User: The target is the metallothiol transferase FosB from Shouchella clausii.

Target sequence: MVNGINHMTFSVSNMDKAVSFYKHVFMEAPLVLGEKTAYFTIGGTWLALNLQPDIDRKEIRQSYTHIAFSIEESQLDAFYTRLLEAGADILPGRKRQVETEGKSIYFRDPDGHLLEVHTGTLAERLAHYEKTAPDMLVNIDEQNKK

Starting antibody Fv, numbered sequentially along each chain: VH: QVQLQESGPGLVKPSETLSLTCTVSGFSVSDYDWHWVRQAPGKGLEWLGVIYDNGKTNYNTPFTSRLTISVDTSKNQFSLKLSSVTAADTAVYYCARFSEVSRHHWGQGTLVTVSS VL: EIVLTQSPDFQSVTPKEKVTITCRASQSVNGNLHWYQQKPDQSPKLLIKHAKMLLSGIPSRFSGSGSGTDFTLTINSLEAEDAATYYCQQDFSFKITFGQGTKLEIK

Backbone model:
Amino acid sequence: MVNGINHMTFSVSNMDKAVSFYKHVFMEAPLVLGEKTAYFTIGGTWLALNLQPDIDRKEIRQSYTHIAFSIEESQLDAFYTRLLEAGADILPGRKRQVETEGKSIYFRDPDGHLLEVHTGTLAERLAHYEKTAPDMLVNIDEQNKK
Amino acid sequence: QVQLQESGPGLVKPSETLSLTCTVSGFSVSDYDWHWVRQAPGKGLEWLGVIYDNGKTNYNTPFTSRLTISVDTSKNQFSLKLSSVTAADTAVYYCARFSEVSRHHWGQGTLVTVSS
Amino acid sequence: EIVLTQSPDFQSVTPKEKVTITCRASQSVNGNLHWYQQKPDQSPKLLIKHAKMLLSGIPSRFSGSGSGTDFTLTINSLEAEDAATYYCQQDFSFKITFGQGTKLEIK
Repeated sequence: MVNGINHMTFSVSNMDKAVSFYKHVFMEAPLVLGEKTAYFTIGGTWLALNLQPDIDRKEIRQSYTHIAFSIEESQLDAFYTRLLEAGADILPGRKRQVETEGKSIYFRDPDGHLLEVHTGTLAERLAHYEKTAPDMLVNIDEQNKK
Repeated sequence: QVQLQESGPGLVKPSETLSLTCTVSGFSVSDYDWHWVRQAPGKGLEWLGVIYDNGKTNYNTPFTSRLTISVDTSKNQFSLKLSSVTAADTAVYYCARFSEVSRHHWGQGTLVTVSS
Repeated sequence: EIVLTQSPDFQSVTPKEKVTITCRASQSVNGNLHWYQQKPDQSPKLLIKHAKMLLSGIPSRFSGSGSGTDFTLTINSLEAEDAATYYCQQDFSFKITFGQGTKLEIK
């Protein structure tokens, strides 16, 4: 049936700024590069940037809708440093201290698209829930949380 | 038409501060990232640093303690200050805008000589 | 720091011949390697972005190849106006570096 994500497309207001962000933050070179279109491979997935200079970005800058990319924990500090060097909008307080649940960095691209890098996997999350709740697909923890 | 033009003293004494200004026309200085690159006589190109459109800076490692890049939006200019200069800082200094999707824009360059 | 080493440092060439200039990076820059031409008393001019992408207005006799650490600028059928110094440049890291340059002269 469906075999995976073929590509992601982001609408960008300034192609120069967007290409610079994705190329430097993710350490990739564009595969296609033009004034209206750019293609990257990010983590093995096709990312397309398409120019739309005249649309409102208020809703996207508010939205919790996001893409999460996998990253090894050993690379988190270097990635955070790259985000700082890029002047990225890093969300405060998102760096977690709980090692068993995975760690994340949340940030926005120049057009407000919410992005995440995350160290955990679904399998790890399910294994954790199986151990800590009799029904790992049920929210059992709200009654017993301290 | 886009134009970048360096200005400042052509002669600076050792131990003093080298100060240059790049005047930008055709673009707003607040909309782009701006670079300084230098070239000692007979030598290659050396990137000094960048100021991003959000005001943050990134400097080449040898210069982190001596270099300041800043923007003056009211004059549509950005500037370089390099403290504690020596003869090794004698070079042609270029201001530049690097574009990802089109050509780059460079100033003509200005020679700064460090001599007593 | 990513060091770019060009070869050769200098080459005297005959018009119409093929010229090859190499750039080796001290670590992978993927495809974030660019080529510039600089003529005497002029600012640098960008020829090729991202190893292989020829800019509009640059003659088709210029081409680029390579990825990772080993990159090549090729001039097929050299012309007199191609006498210049050529630089590679990386921006894979936020701290930009240039190669030391390759000077081409016409024989």

Every structure and binding effect discussed here is computed, not measured.

The first candidate combines heavy Phe98→Asn and light Phe94→Thr. Phe98 has no steady target contact, while Phe94 rests against target His24, Arg82, Glu85 and Ala86. Does this variant show enhanced affinity over the start?

Reply: No, predicted affinity is diminished, so the starting design stays. Thr94 hydrogen-bonds to target Glu85 and still meets Ala86, but leaves His24 and Arg82. Asn98 makes no steady contact, and two heavy-chain salt bridges, to target Asp16 and Lys17, disappear. Removing either ring may shift how the loops sit, but their effects can't be separated.

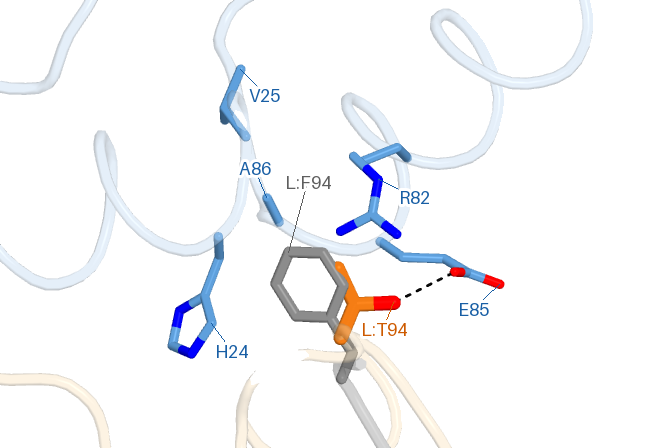
Light Phe94→Thr is shown near target His24, Arg82, Glu85 and Ala86, with the old side chain gray, the new one orange and target residues blue. Here and below, any dashes link polar atoms that lie close in one sampled model; the description keeps to bonds found in a majority of the models.

User: Next, light Phe94→Asn comes with light Gly31→Tyr, where the glycine grazes target Ala29. Would these be worth keeping for binding?

Reply: Not especially; predicted binding barely changes, and both are dropped. Asn94 hydrogen-bonds to target Glu85 but gives up the ring's wider contacts, while Tyr31 lies against Ala29. The gain may offset the loss.

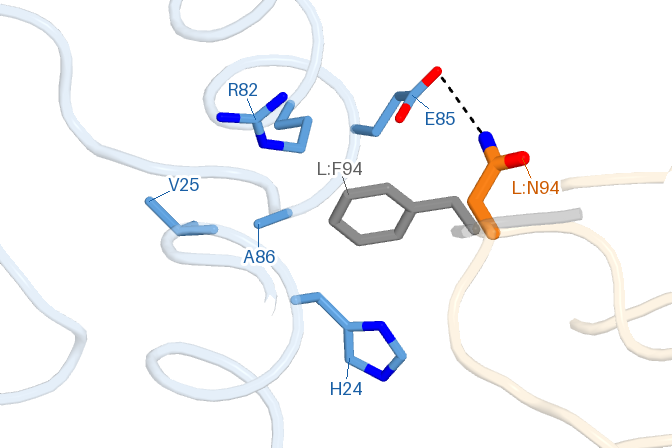
Light Phe94→Asn is shown beside target His24, Arg82, Glu85 and Ala86.

User: Heavy Tyr52 only brushes target Glu85, and light Asn30 hydrogen-bonds to the backbone of target Met27. Do heavy Tyr52→Phe and light Asn30→Lys push affinity up or down?

Reply: Up, in the prediction, making this the best design so far. Phe52 settles against target Glu85, Ala86 and Gly87, while Lys30 forms a salt bridge with Glu28 and touches Ala29. Shedding the hydroxyl may let the ring sit closer, and lysine complements the acidic side chain, though neither edit is tested alone.

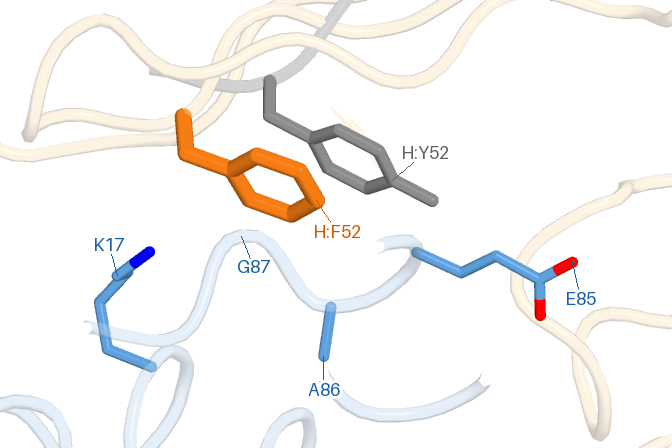
Heavy Tyr52→Phe is shown with target Lys17, Glu85, Ala86 and Gly87.

User: Light Asn32 now lies against target Lys23 and hydrogen-bonds to it. Does light Asn32→Leu help or hurt?

Reply: Neither, as modelled, so Asn32 stays. Leucine contacts target Lys23 and Ala29, and light His50 takes over hydrogen bonding to Lys23, which may explain the even trade.

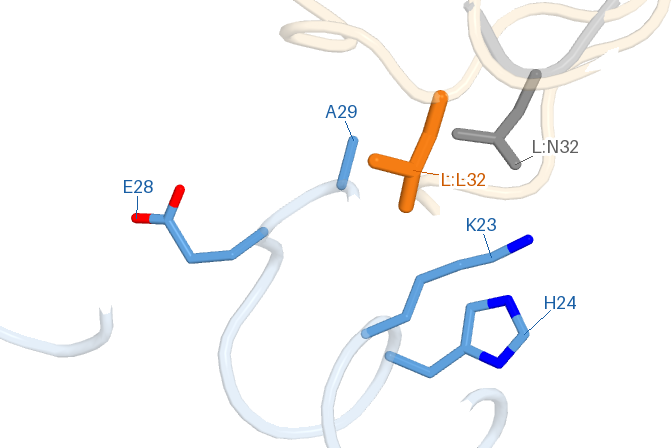
Light Asn32→Leu is shown near target Lys23, His24, Glu28 and Ala29.

User: Light Phe92 covers target Lys23, Met27, Glu28 and Ala29, and light Phe94 meets target His24, Glu85 and Ala86. Any binding benefit from Phe92→Ala with Phe94→Leu?

Reply: No predicted benefit, no harm, and the pair is set aside. Leu94 keeps the same partners, suggesting that an aliphatic side chain can stand in for that ring. Ala92 only skims the target, and the contacts don't explain why this costs so little.

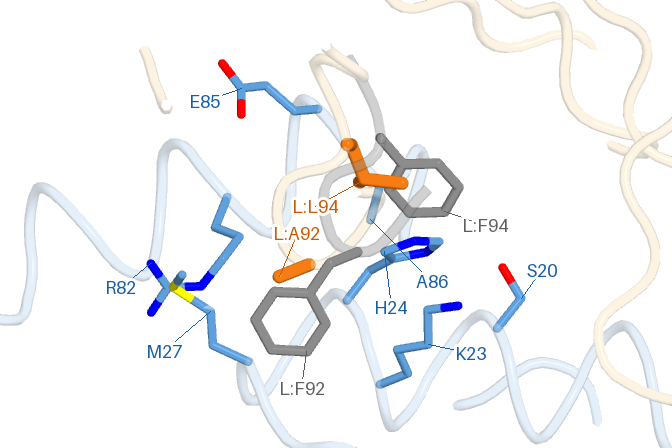
Light Phe92→Ala and Phe94→Leu are shown with target Lys23, His24, Met27, Glu85 and Ala86.

User: Another candidate pairs light Phe92→Arg with heavy Asn54→Thr. Asn54 hydrogen-bonds to the backbone of target Gly87. Is affinity enhanced over the best design so far?

Reply: No, computed affinity is comparable, and neither is kept. Arg92 contacts only target Met27, and Thr54 loses the hydrogen bond. New contacts from light Lys30 and Asn32 to target Glu28 may compensate.

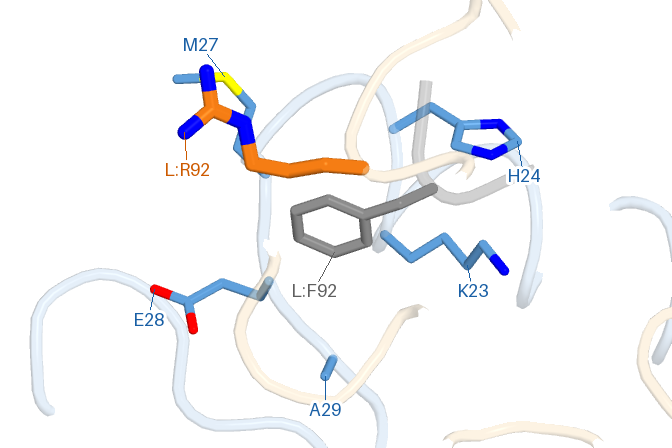
Light Phe92→Arg is shown beside target Lys23, Met27, Glu28 and Ala29.

User: Consider light Asn32→Met, Ser93→Gly and Phe94→Leu together. Asn32 bonds to target Lys23, Ser93 grazes His24, and Phe94 meets His24, Glu85 and Ala86. Would they be worth keeping?

Reply: Yes, predicted binding improves, and all three carry forward. Met32 stretches across target Lys23, Met27, Glu28 and Ala29, and light His50 gains a hydrogen bond to Lys23. Leu94 keeps the ring's partners and adds target Arg82, which Gly93 just reaches. Glycine's flexibility may help seat the leucine, but the credit belongs to the set.

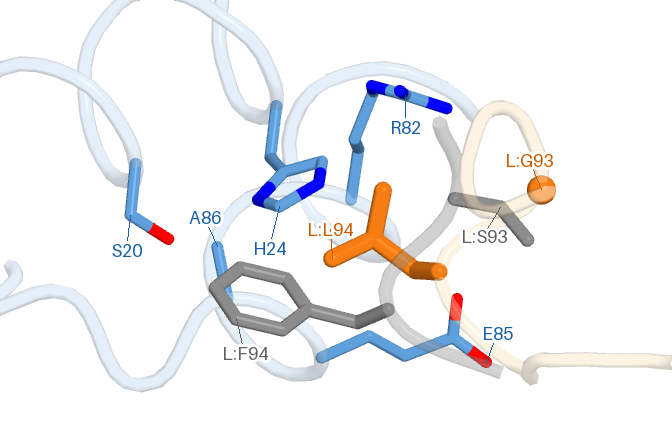
Light Ser93→Gly and Phe94→Leu are shown with target His24, Arg82, Glu85 and Ala86.

User: Next are heavy Thr57→Met, heavy Asn58→Lys and light Gly93→Glu. Thr57 has no steady contact, Asn58 hydrogen-bonds to the backbone of target Glu85, and Gly93 brushes target Arg82. Does affinity go up or down?

Reply: Neither direction, the prediction suggests, so none is adopted. Lys58 trades the hydrogen bond for a salt bridge with target Glu85, while Met57 and Glu93 find no lasting partner. Heavy Phe52 loses contact with target Ala86 and Gly87, perhaps cancelling any gain.

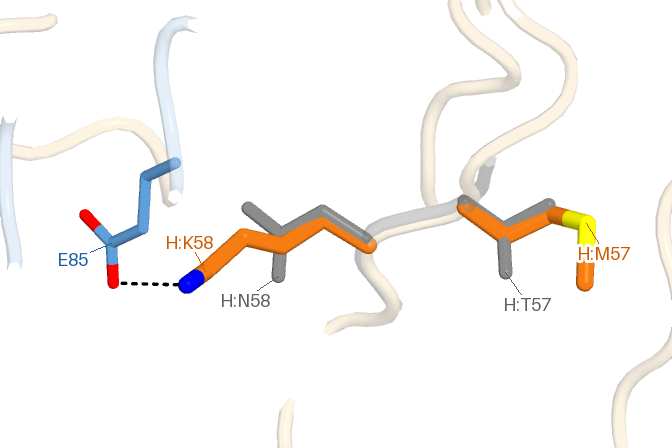
Heavy Thr57→Met and Asn58→Lys are shown near target Glu85, with the old binder laid onto the new pose.

User: Heavy Glu100 forms a salt bridge with target Lys23, lies along Val19 and Ser20, and bonds through its backbone to Asp16. Does Glu100→Val help or hurt?

Reply: Neither, by prediction, and Glu100 stays. Valine loses the salt bridge but keeps the backbone bond and nestles against target Asp16 and Val19. The charge seems dispensable, possibly because light Asp91 also pairs with target Lys23.

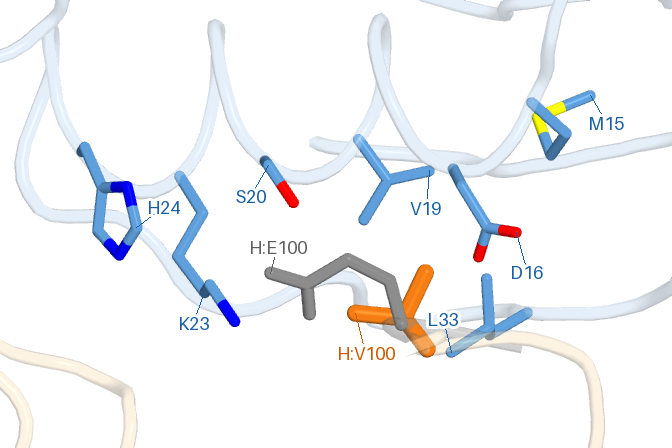
Heavy Glu100→Val is shown among target Asp16, Val19, Ser20 and Lys23.

User: Light Lys30 bonds to the backbone of target Met27 and pairs with Glu28, while light Met32 spans target Lys23 and Met27 through Ala29. Any benefit from Lys30→Gly with Met32→Asp?

Reply: No computed benefit and no harm, so the design is unchanged. Gly30 loses hold of the target, but Asp32 forms a salt bridge with target Lys23. One charge pair may be substituting for another.

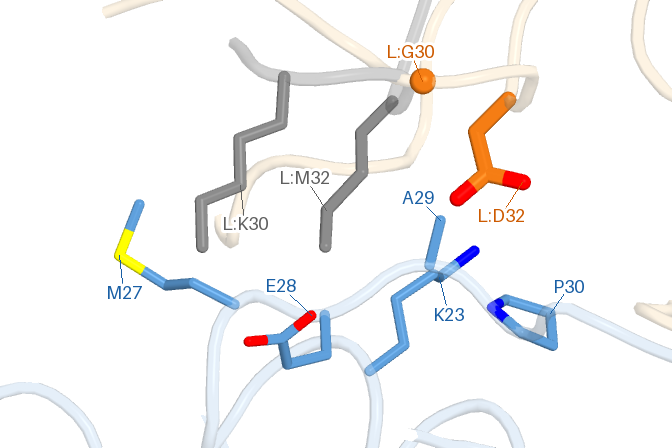
Light Lys30→Gly and Met32→Asp are shown with target Lys23, Met27, Glu28 and Ala29.

User: Now take light Met32→Gly with light Lys95→Pro, where the lysine forms a salt bridge with target Glu85. Does this variant show enhanced affinity?

Reply: No, modelled affinity is comparable, and neither edit is retained. Neither new residue holds a steady target contact. Small gains elsewhere, such as light His50 against target Leu33, don't clearly explain this tolerance.

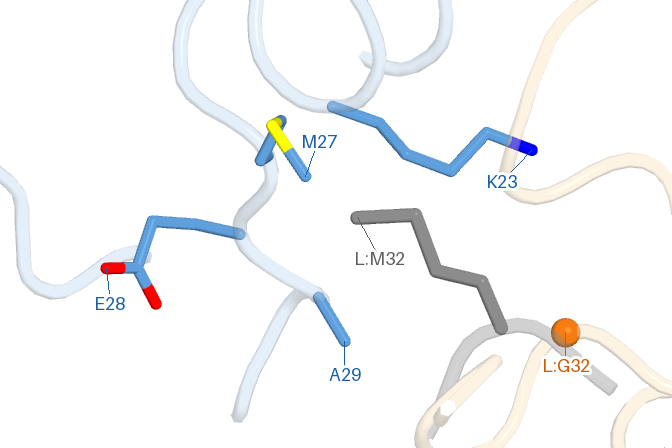
Light Met32→Gly is shown near target Lys23, Met27, Glu28 and Ala29.

User: Light Met32 still lies across target Lys23, Met27, Glu28 and Ala29. If Met32→Gln alone were adopted, would it be worth keeping?

Reply: Yes, predicted binding improves, and this becomes the best design so far. Gln32 hydrogen-bonds to target Lys23 in place of light His50, while resting against Lys23 and Ala29. Light Asp91 and Phe92 also gain contacts with that lysine. Glutamine probably suits the spot by combining methionine-like reach with a polar tip.

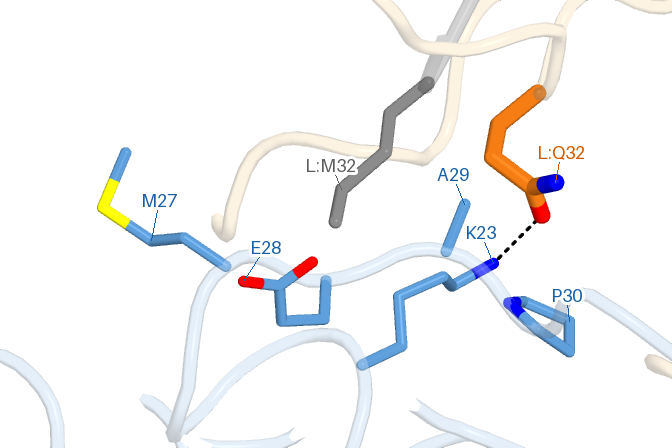
Light Met32→Gln is shown beside target Lys23, Met27, Glu28 and Ala29.

User: Heavy Lys56 leans on target Gly87 and Ala88, light Gln32 bonds to target Lys23, and light Phe92 covers target Lys23 and Met27 through Ala29. Which way do Lys56→Gly, Gln32→Asp and Phe92→Arg push affinity?

Reply: Far down, in the prediction, so all are discarded. Gly56 loses its contacts, Asp32 forms a salt bridge with target Lys23, and Arg92 bonds to the Met27 backbone but leaves Lys23 and Ala29. Heavy-chain contacts with target Asn14, Asp16 and Lys17 also thin out. Asp32 and Arg92 each appear in earlier neutral candidates, so the cause may be losing Lys56, losing the favorable glutamine, or weakening several spots at once.

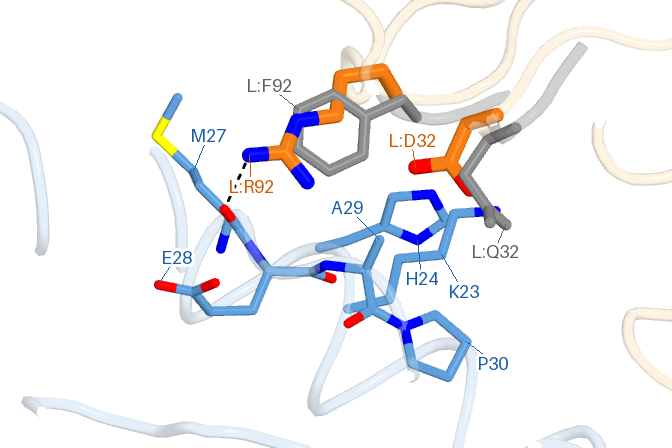
Light Gln32→Asp and Phe92→Arg are shown with target Lys23, Met27, Glu28 and Ala29.

User: Heavy Asp31 hydrogen-bonds through its backbone to target Asn14. Does Asp31→Tyr help or hurt?

Reply: Neither, as computed, and Asp31 remains. Tyrosine keeps that bond and adds packing against target Asn14. A backbone interaction probably depends little on which side chain is present.

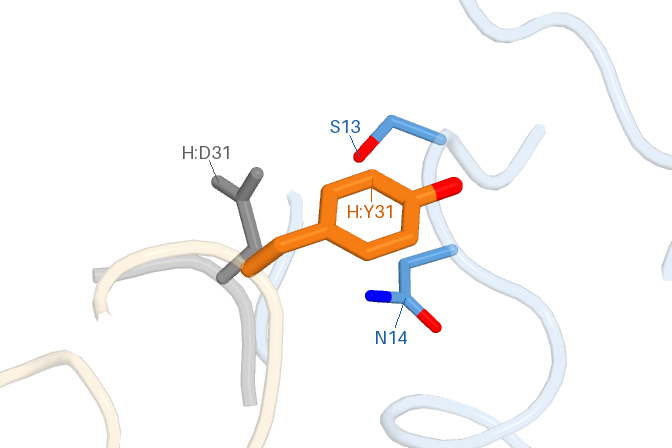
Heavy Asp31→Tyr is shown near target Ser13 and Asn14.

User: In the heavy chain, Tyr32 grazes target Asn14 and Asp16, Ser99 hydrogen-bonds to Asp16, and Val101 touches Met15 and Leu33 while its backbone bonds to Asp16. Any benefit from Tyr32→Val, Ser99→His and Val101→Asn?

Reply: No benefit or harm is predicted, and none carries forward. His99 still bonds to target Asp16, Asn101 keeps Leu33 and bonds to the Gly34 backbone, and Val32 brushes Asn14. Backbone bonds to target Asn14 and Asp16 are lost, so the changes plausibly balance.

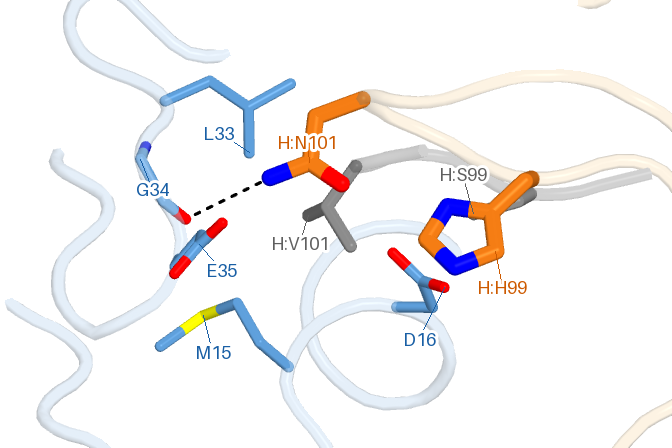
Heavy Ser99→His and Val101→Asn are shown with target Met15, Asp16, Leu33 and Gly34.

User: Which design comes out best overall?

Reply: The one carrying heavy Tyr52→Phe and light Asn30→Lys, Asn32→Gln, Ser93→Gly and Phe94→Leu. Its predicted binding is far better than the start's, and its interface is modelled with confidence.

Final sequence: VH: QVQLQESGPGLVKPSETLSLTCTVSGFSVSDYDWHWVRQAPGKGLEWLGVIFDNGKTNYNTPFTSRLTISVDTSKNQFSLKLSSVTAADTAVYYCARFSEVSRHHWGQGTLVTVSS VL: EIVLTQSPDFQSVTPKEKVTITCRASQSVKGQLHWYQQKPDQSPKLLIKHAKMLLSGIPSRFSGSGSGTDFTLTINSLEAEDAATYYCQQDFGLKITFGQGTKLEIK

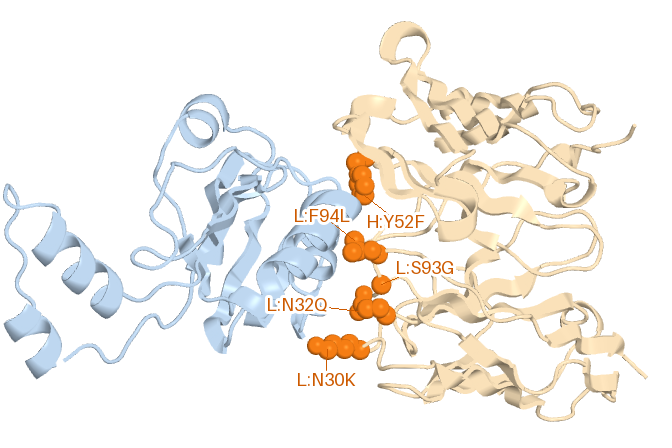
The whole final complex is shown with the target pale blue, the binder pale orange and side chains that differ from the start as orange spheres.

User: What does this target want from a binder?

Reply: The predictions favor complementary charges alongside close packing. Heavy Arg97 and Asp53 pair with target Asp16 and Lys17, heavy Glu100 and light Asp91 with target Lys23, and light Lys30 and Lys95 with target Glu28 and Glu85, though several of these pairs appear individually expendable.

The clearest preference is glutamine at light 32, a long, neutral side chain that hydrogen-bonds to target Lys23. Hydrophobic heavy Phe52 and light Leu94 around target Glu85 and Ala86, flexible light Gly93, and light Lys30 are favored only as parts of combinations.

The predictions argue against making heavy 98 and light 94 small and polar together, and most strongly against stripping heavy Lys56 while putting charges at light 32 and 92. A new salt bridge that comes at the cost of existing contacts brings no predicted gain when packing is lost overall.